Side-chain swaps in a minibinder against a DUF2442 domain-containing protein

Target, a DUF2442 domain-containing protein from Bacillota: MQSPDIKSVEILKEYSLILTFTNGEIKIFNMKPYLKYPIFKPLNNENEFKMFSIIDGTIEWNCGAELSIDTFYLGSKKFNKEELKEM

Starting minibinder, 67 residues: MRKYKFLYSEKGEYNIYLRERKGKKTLAVELLDFPNKPGIYISSSKIKIEDEKDIEKLKEIVEKLFL

The predicted pose of the binder on its target:
């Protein structure tokens, strides 16, 4: 089963991403554990973290780093409307 | 497109893939989160593969820049 593409991305505080997938699912992904990898270390700068594009169904940051769509889809959790309201 | 060509497996630790996009060949790494989770695929458009058959060089790059 192939993971669905990312349709849109919204940044929440503290390196969390709200991901809307092409199959209609909305999930939240915590990017913070990945910032320890050398390729992602530039993203510890908030300005760099905000500079990304959706390319080929996944996220590519301006510094060149990306994660696969499978990583995002399988590693994210169902998004709860109560979490959005608490913002 | 999400196309990955398998190049090498460091059993239990990581797999090396060639990621090809718009004619550019870059290094992609699947980190094996053994035993509990699917592997993590990490790549960078700034780390290009010059010789996909030089596995020892690719391993060196992965261990230095991706781990």
């Amino acid at each position: 089963m192939q993971s669905p593409d990312i349709k849109s991305v919204e940044i929440l505080k503290e390196y969390s991403l709200i991901l809307t997938f092409t199959n209609g699912e909305i999930k939240i992904f915590n990017m913070k554990p990945y910032l320890k990898y050398p390729i992602f270390k530039p993203l510890n700068n908030e300005n760099e973290f905000k500079m990304f594009s959706i390319i080929d169904g996944t996220i590519e940051w301006n510094c060149g780093a990306e994660l696969s769509i499978d990583t995002f889809y399988l590693g994210s959790k169902k998004f709860n409307k109560e979490e959005l309201k608490e913002m | 497109m999400r196309k990955y060509k398998f190049l090498y497996s460091e059993k239990g630790e990581y797999n090396i893939y060639l990621r090809e996009r718009k004619g550019k060949k870059t290094l992609a790494v699947e980190l094996l989160d053994f035993p509990n989770k699917p592997g993590i695929y990490i790549s960078s458009s700034k780390i290009k593969i010059e010789d996909e058959k030089d596995i020892e060089k690719l391993k060196e790059i992965v261990e230095k820049l991706f781990l």

The site centered on a target strand running from Gly64 to Leu67. The binder's fourth strand lay along it, with binder Tyr41, Ser43 and Ser45 making backbone hydrogen bonds to target Ser68, Glu66 and Gly64. The target's acidic Asp56, Glu60 and Glu66 met binder Arg19 and Arg21, while its hydrophobic Tyr34, Tyr37, Ile39 and Phe40 met binder Leu31, Ile40, Ile42 and Phe66. All structures and binding effects here were computed, not measured in a laboratory. Every swap was made in the binder, and the starting design served as the first running best.

Round 1. The first swap was p.Ser43Arg. It left predicted binding about unchanged. On the fourth strand, arginine kept the backbone bond to target Glu66 and replaced serine's side-chain hydrogen bond with a salt bridge and packing. Binder Ile42 and Ser44 lost contact with target Ile39, which may have offset the gain. The swap was not kept.

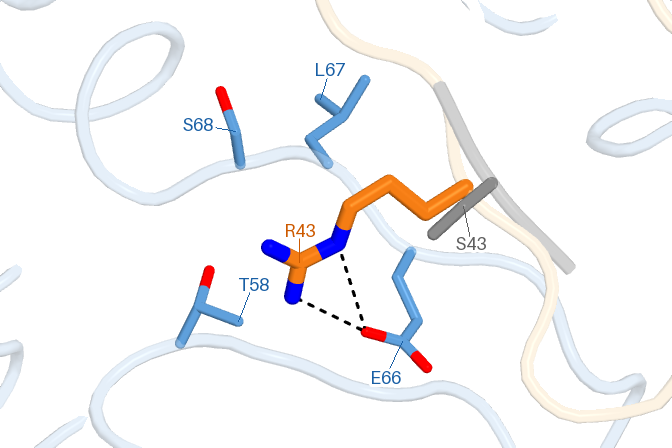
The p.Ser43Arg swap, old side chain gray and new one orange, with target Thr58, Glu66, Leu67 and Ser68 in blue. The close-ups each come from a single predicted structure, whose polar contacts are dashed; only those that persist from model to model count as bonds in the text.

Round 2. With p.Ile40Asn, p.Tyr41His and p.Phe66Met made, binding was predicted to be severely compromised. Binder Ile40 had rested on target Tyr34, Tyr41 on target Ser68, and the helix residue Phe66 on target Ile39. The variant could not be placed reliably and was dropped. Lost hydrophobic packing was a plausible cause, though no single swap could be blamed.

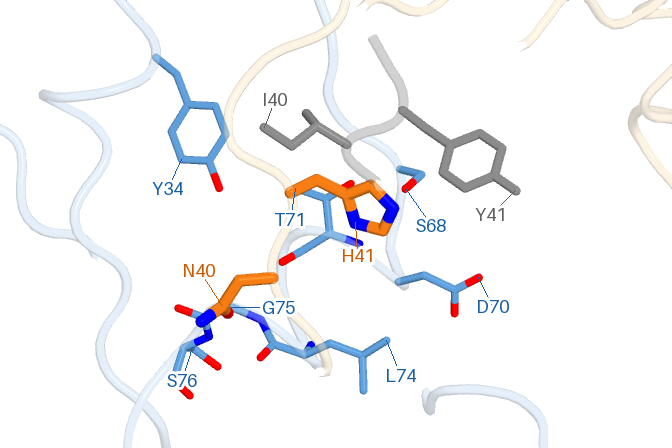
The p.Tyr41His and p.Ile40Asn swaps laid onto the earlier pose, near target Tyr34, Ser68, Thr71 and Leu74.

Round 3. Scoring of p.Ile42Phe with p.Ser45Ala placed predicted binding level with the running best. Phenylalanine kept target Tyr37 and Phe40, gave up Ile39, and reached Tyr34 and Leu67. Alanine, lacking a hydroxyl, lost the hydrogen bond to target Glu60 but held the backbone bond to Gly64. The swaps may have been individually harmless or may have cancelled; neither was retained.

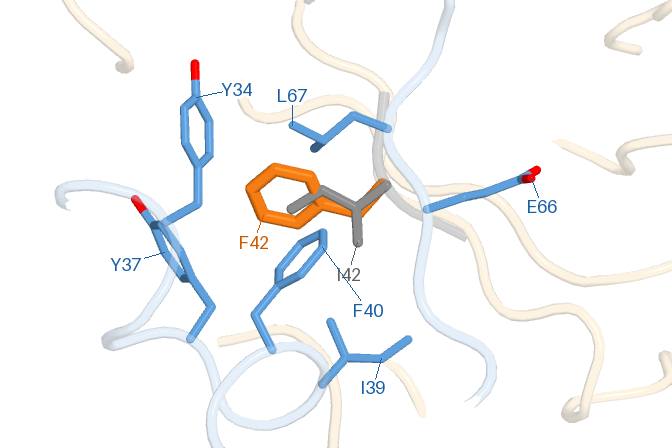
The p.Ile42Phe swap among target Tyr34, Tyr37, Ile39, Phe40 and Leu67.

Round 4. The entry for p.Lys22Asn listed its predicted effect on binding as null. Neither side chain at this loop position made lasting contact with the target. Binder Lys46 gained a hydrogen bond to the backbone of target Cys63, without evident benefit, and the running best stood.

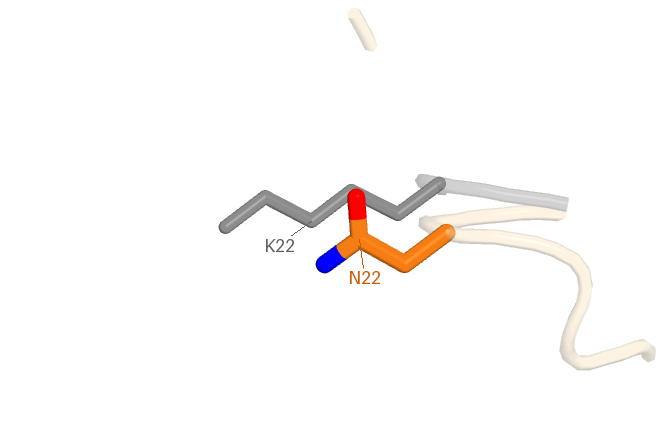
The p.Lys22Asn swap, with no target residue near enough to draw.

Round 5. Next came p.Arg2Ile with p.Ser43His. The pair hurt predicted binding and was discarded. Binder Arg2, in a loop, had only grazed target Asp56, whereas Ser43 had bonded to target Glu66. Histidine may have fitted poorly between the paired strands, but with no dependable model of the complex, the cause stayed open.

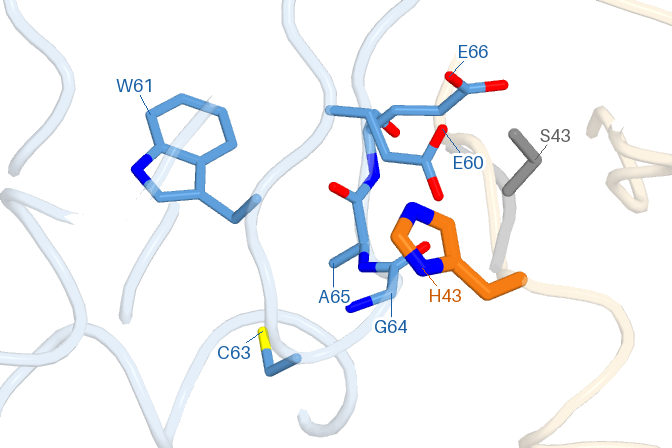
The p.Ser43His swap laid onto the earlier pose, near target Glu60, Gly64, Ala65 and Glu66.

Round 6. When p.Arg2Gly, p.Arg21Lys and p.Lys46His were made, modelled binding was essentially untouched. Glycine gave up the faint contact with target Asp56. On the second strand, Lys21 still met target Ile55, Glu60 and Glu66 but no longer bridged to Asp56, suggesting that lysine could do much of arginine's work. In its loop, binder His46 added hydrogen bonds to the backbone of target Asn62 and Cys63. None was kept.

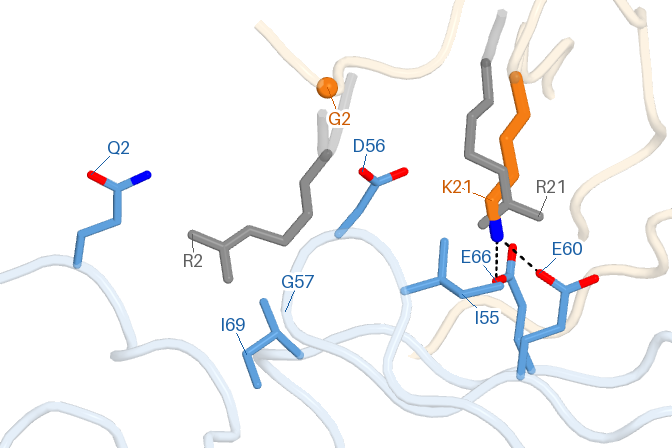
The p.Arg21Lys and p.Arg2Gly swaps with target Ile55, Asp56, Glu60 and Glu66.

Round 7. Scoring put p.Ser43Ala, p.Ser44Ala and p.Lys46Pro together level with the running best in predicted binding. Binder Ala43 kept the backbone bond to target Glu66, and Ala44 still touched target Ile39, while proline lost the loop's contacts with target Cys63 and Gly64. The two serine hydroxyls thus appeared dispensable here. The running best stayed.

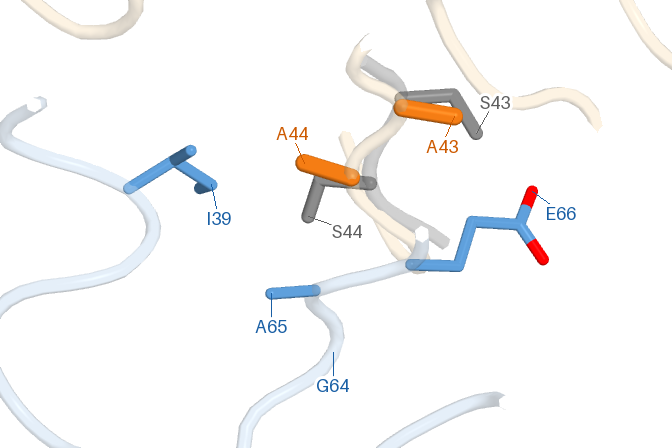
The p.Ser43Ala and p.Ser44Ala swaps with target Ile39, Gly64, Ala65 and Glu66.

Round 8. For p.Phe66Glu with p.Leu67Lys, the predicted effect on binding was strongly unfavorable. At the end of the binder's helix, Phe66 had covered target Ile39, and the following leucine had brushed target Pro38. No trustworthy docked arrangement emerged, and the pair was dropped. Charged side chains probably suited this nonpolar surface poorly, though their effects were not separated.

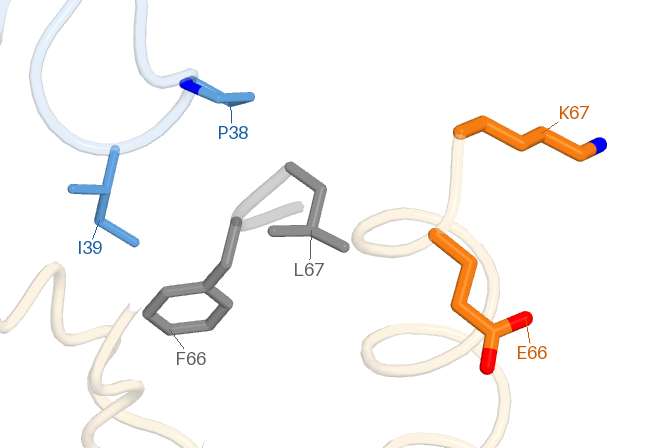
The p.Phe66Glu and p.Leu67Lys swaps laid onto the earlier pose, beside target Pro38 and Ile39.

Round 9. This round concerned p.Tyr41Val. It helped predicted binding and became the running best. Valine made the same backbone bonds to target Ser68 and Thr71 and still packed against Ser68. Neighboring binder Ile42 traded target Tyr37 and Ile39 for Leu67. Beta-branched valine favors strand geometry and may have steadied the pairing, although the contacts alone did not explain the gain.

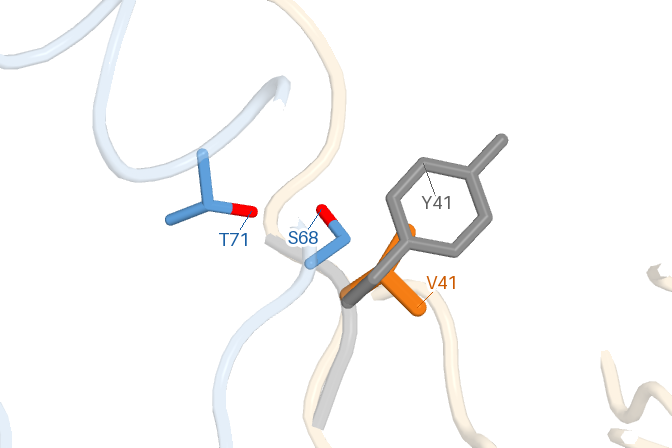
The p.Tyr41Val swap beside target Ser68 and Thr71.

Round 10. With p.Lys37Asn and p.Ser43Arg made, binding was expected to stay about the same. Binder loop position 37 remained clear of the target. Arg43 again formed a salt bridge with target Glu66, but binder Arg21 lost its own, so the arginines may simply have exchanged a partner. The pair was not carried forward.

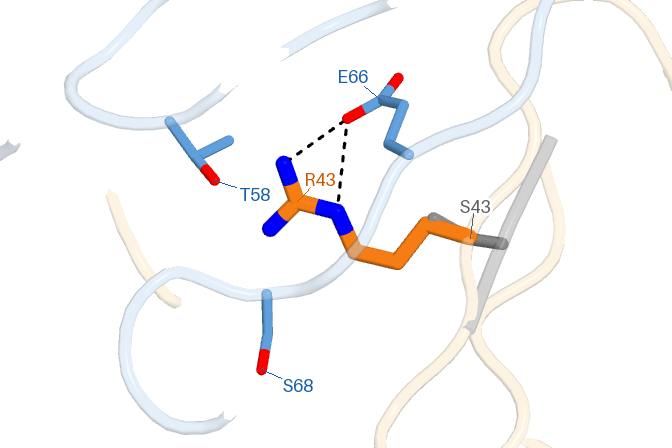
The p.Ser43Arg swap with target Thr58, Glu66 and Ser68.

Round 11. Scoring of p.Ser44Gly placed its predicted binding level with the running best. Removing this fourth-strand side chain reduced packing against target Ile39 to a light touch on Ile39 and Gly64. Binder Leu65 gained a backbone hydrogen bond with target Ile39, possibly in compensation. The running best was unchanged.

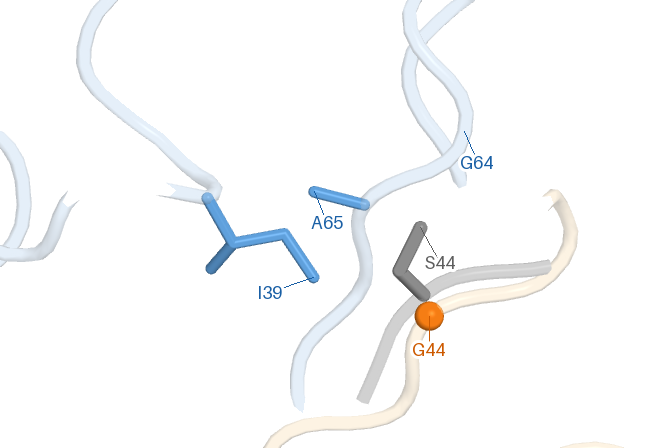
The p.Ser44Gly swap near target Ile39, Gly64 and Ala65.

Round 12. The entry for p.Thr26Ile with p.Ser44Gly listed the predicted effect on binding as strongly favorable, and both joined the running best. Binder Gly44 and Leu65 behaved as in round 11, and Ile42 regained target Tyr37 while leaving target Leu67. Position 26, on the binder's third strand, had no stable target contact before or after. Since glycine alone had been neutral, isoleucine made the difference, by itself or with the glycine, perhaps through better packing within the binder.

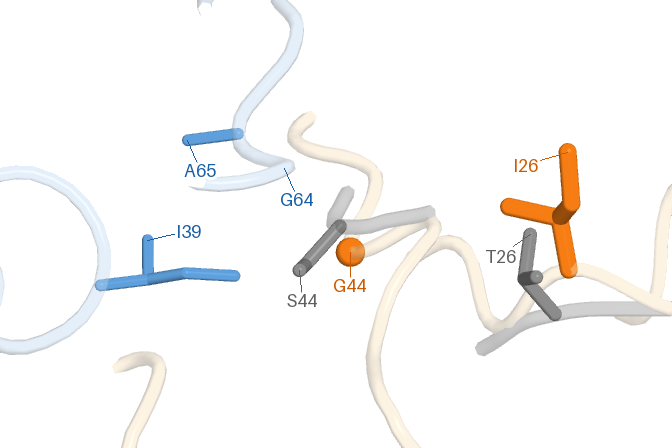
The p.Ser44Gly and p.Thr26Ile swaps, with target Ile39, Gly64 and Ala65.

Round 13. Next were p.Leu31Phe, p.Pro38Arg and p.Ile42Arg. Together they badly hurt predicted binding and were dropped. On the third strand, Phe31 lost leucine's contact with target Tyr37, and loop residue Arg38 only skimmed target Asp70 and Leu74. Binder Arg42 still lay against target Tyr37 and Phe40, even hydrogen bonding to the tyrosine. A charge in that aromatic patch may have been costly, but its share of the loss was not isolated.

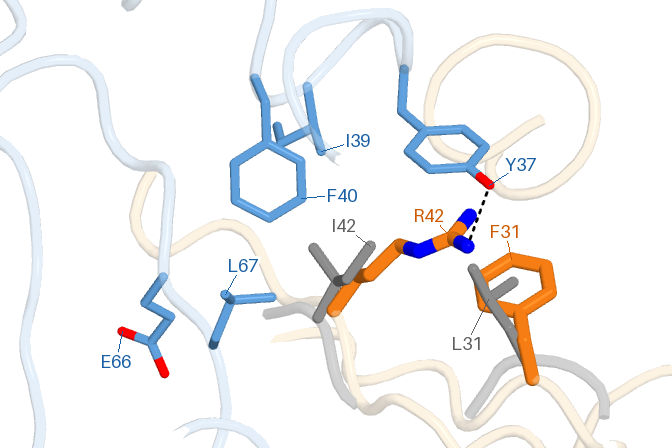
The p.Ile42Arg and p.Leu31Phe swaps among target Tyr37, Ile39, Phe40 and Leu67.

Round 14. When p.Gly39Glu and p.Val41Tyr were made, modelled binding was heavily compromised. The strand pairing slipped by two residues: binder Glu39, in the preceding loop, took over the bonds to target Ser68 and Thr71, and Tyr41 moved to target Glu66. Binder Arg19 lost its salt bridge, and Ile40 left target Tyr34. Tyrosine had allowed the original alignment in the starting design, so losing the glycine was the likelier cause of the slip. Neither was kept.

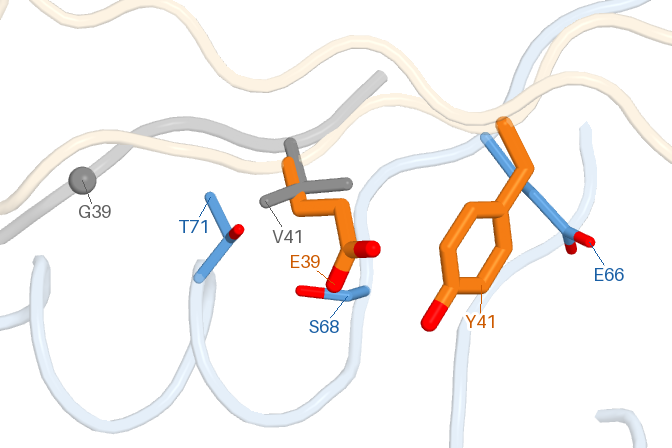
The p.Val41Tyr and p.Gly39Glu swaps with target Glu66, Ser68 and Thr71, the old binder laid onto the new pose.

Round 15. Scoring of p.Arg21Glu with p.Pro38Ser placed predicted binding below the running best. Binder Arg21 had packed against target Ile55 and bridged to Asp56, Glu60 and Glu66; glutamate instead set a negative charge near Asp56. Serine, like proline, only grazed target Leu74. Binder Arg2 picked up salt bridges to the acidic patch, but the charge reversal probably outweighed them. The pair was discarded.

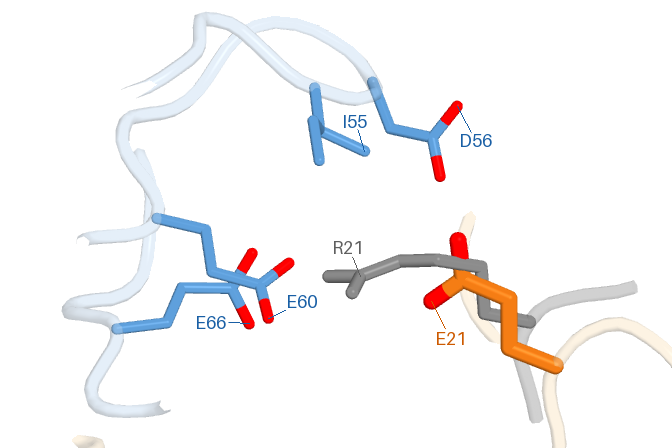
The p.Arg21Glu swap with target Ile55, Asp56, Glu60 and Glu66.

Round 16. For p.Gly39Leu, p.Ser43Gly and p.Gly44Ser, the computed effect on binding was strongly unfavorable, and none was retained. The strand slipped again, with binder Leu39 pairing to target Ser68, Gly43 pairing to target Gly64 instead of Glu66, and Ser44 out of contact. Binder Arg21 lost target Ile55 and Asp56. As in round 14, binder Gly39 had been replaced, suggesting that its flexible backbone helped set the alignment.

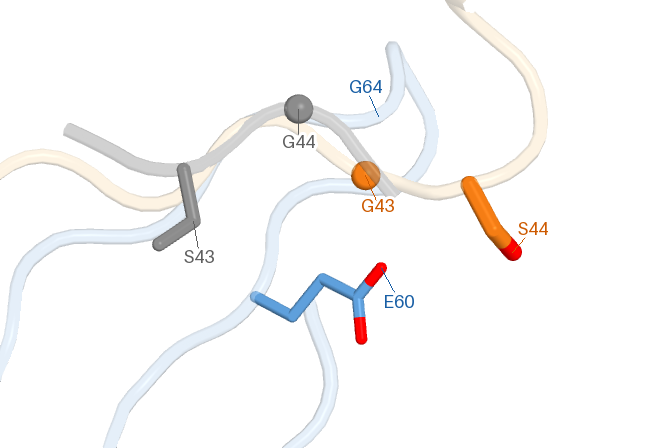
The p.Ser43Gly and p.Gly44Ser swaps with target Glu60 and Gly64, the old binder laid onto the new pose.

Round 17. The swap here was p.Ile42Val. It greatly hurt predicted binding and was rejected. Isoleucine had packed against target Tyr37 and Phe40, whereas valine, one carbon smaller, merely brushed target Ile39, Glu66 and Leu67. Binder Arg21 also lost its bridge to target Asp56. With phenylalanine tolerated in round 3, the position seemed to need enough nonpolar bulk to reach the aromatic rings.

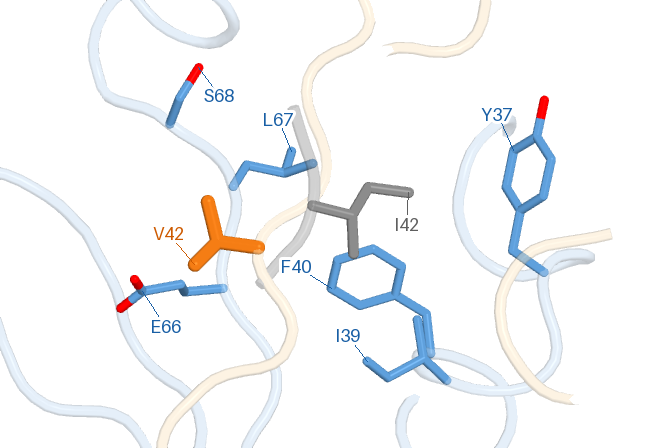
The p.Ile42Val swap among target Tyr37, Ile39, Phe40, Glu66 and Leu67.

Round 18. With p.Arg2Lys, p.Lys22Asn and p.Ser43Arg made, binding was predicted to improve, and all were kept. Binder loop positions 2 and 22 had no lasting target contact either way. Arg43 retained the backbone bond and now bridged to target Asp56 as well as Glu66, while binder Arg19 let go of Glu66. That wider reach, absent in rounds 1 and 10, may have helped, but no swap was tested alone on this background.

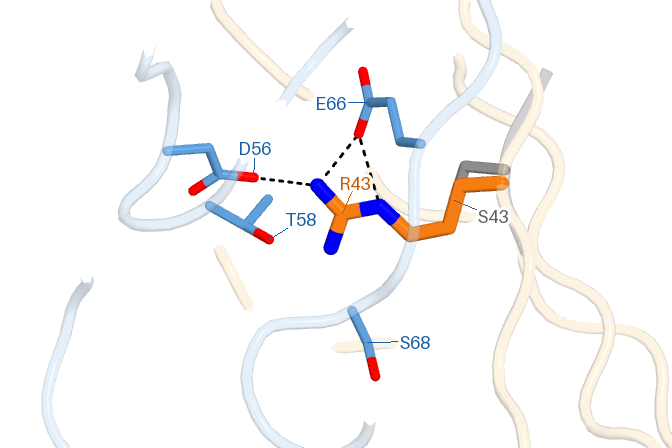
The p.Ser43Arg swap with target Asp56, Thr58, Glu66 and Ser68.

The best design overall carried p.Arg2Lys, p.Lys22Asn, p.Thr26Ile, p.Tyr41Val, p.Ser43Arg and p.Ser44Gly. Its predicted binding was far better than that of the start, and its interface was modelled with confidence.

Final sequence: MKKYKFLYSEKGEYNIYLRERNGKKILAVELLDFPNKPGIVIRGSKIKIEDEKDIEKLKEIVEKLFL

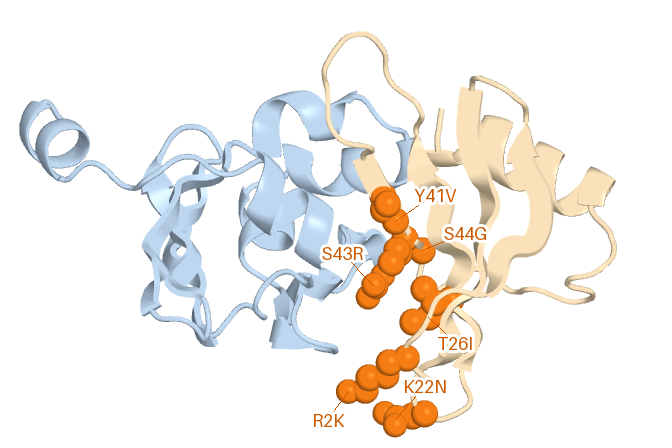
The whole final complex, target pale blue and binder pale orange, with side chains that differ from the start as orange spheres.

The predictions favored a binder that paired its backbone at positions 41, 43 and 45 with target Ser68, Glu66 and Gly64. Valine was preferred to tyrosine at 41, and glycine at 39 appeared to protect the alignment. Binder position 42 called for a large nonpolar side chain, isoleucine or possibly phenylalanine, against target Tyr37 and Phe40, supported by binder Leu31, Ile40 and Phe66 on target Tyr37, Tyr34 and Ile39. The acidic patch suited positive charge at binder position 21, alongside Arg19, while Arg43 accompanied a gain in only one setting. Isoleucine at 26, combined with glycine at 44, gave the largest predicted gain without itself holding the target.

The predictions argued against shrinking binder Ile42 to valine. Less directly, because the swaps came in combination, they also disfavored charge at binder positions 42 or 66, an acid at 21, a polar residue at 40, histidine at 43, and replacement of Gly39.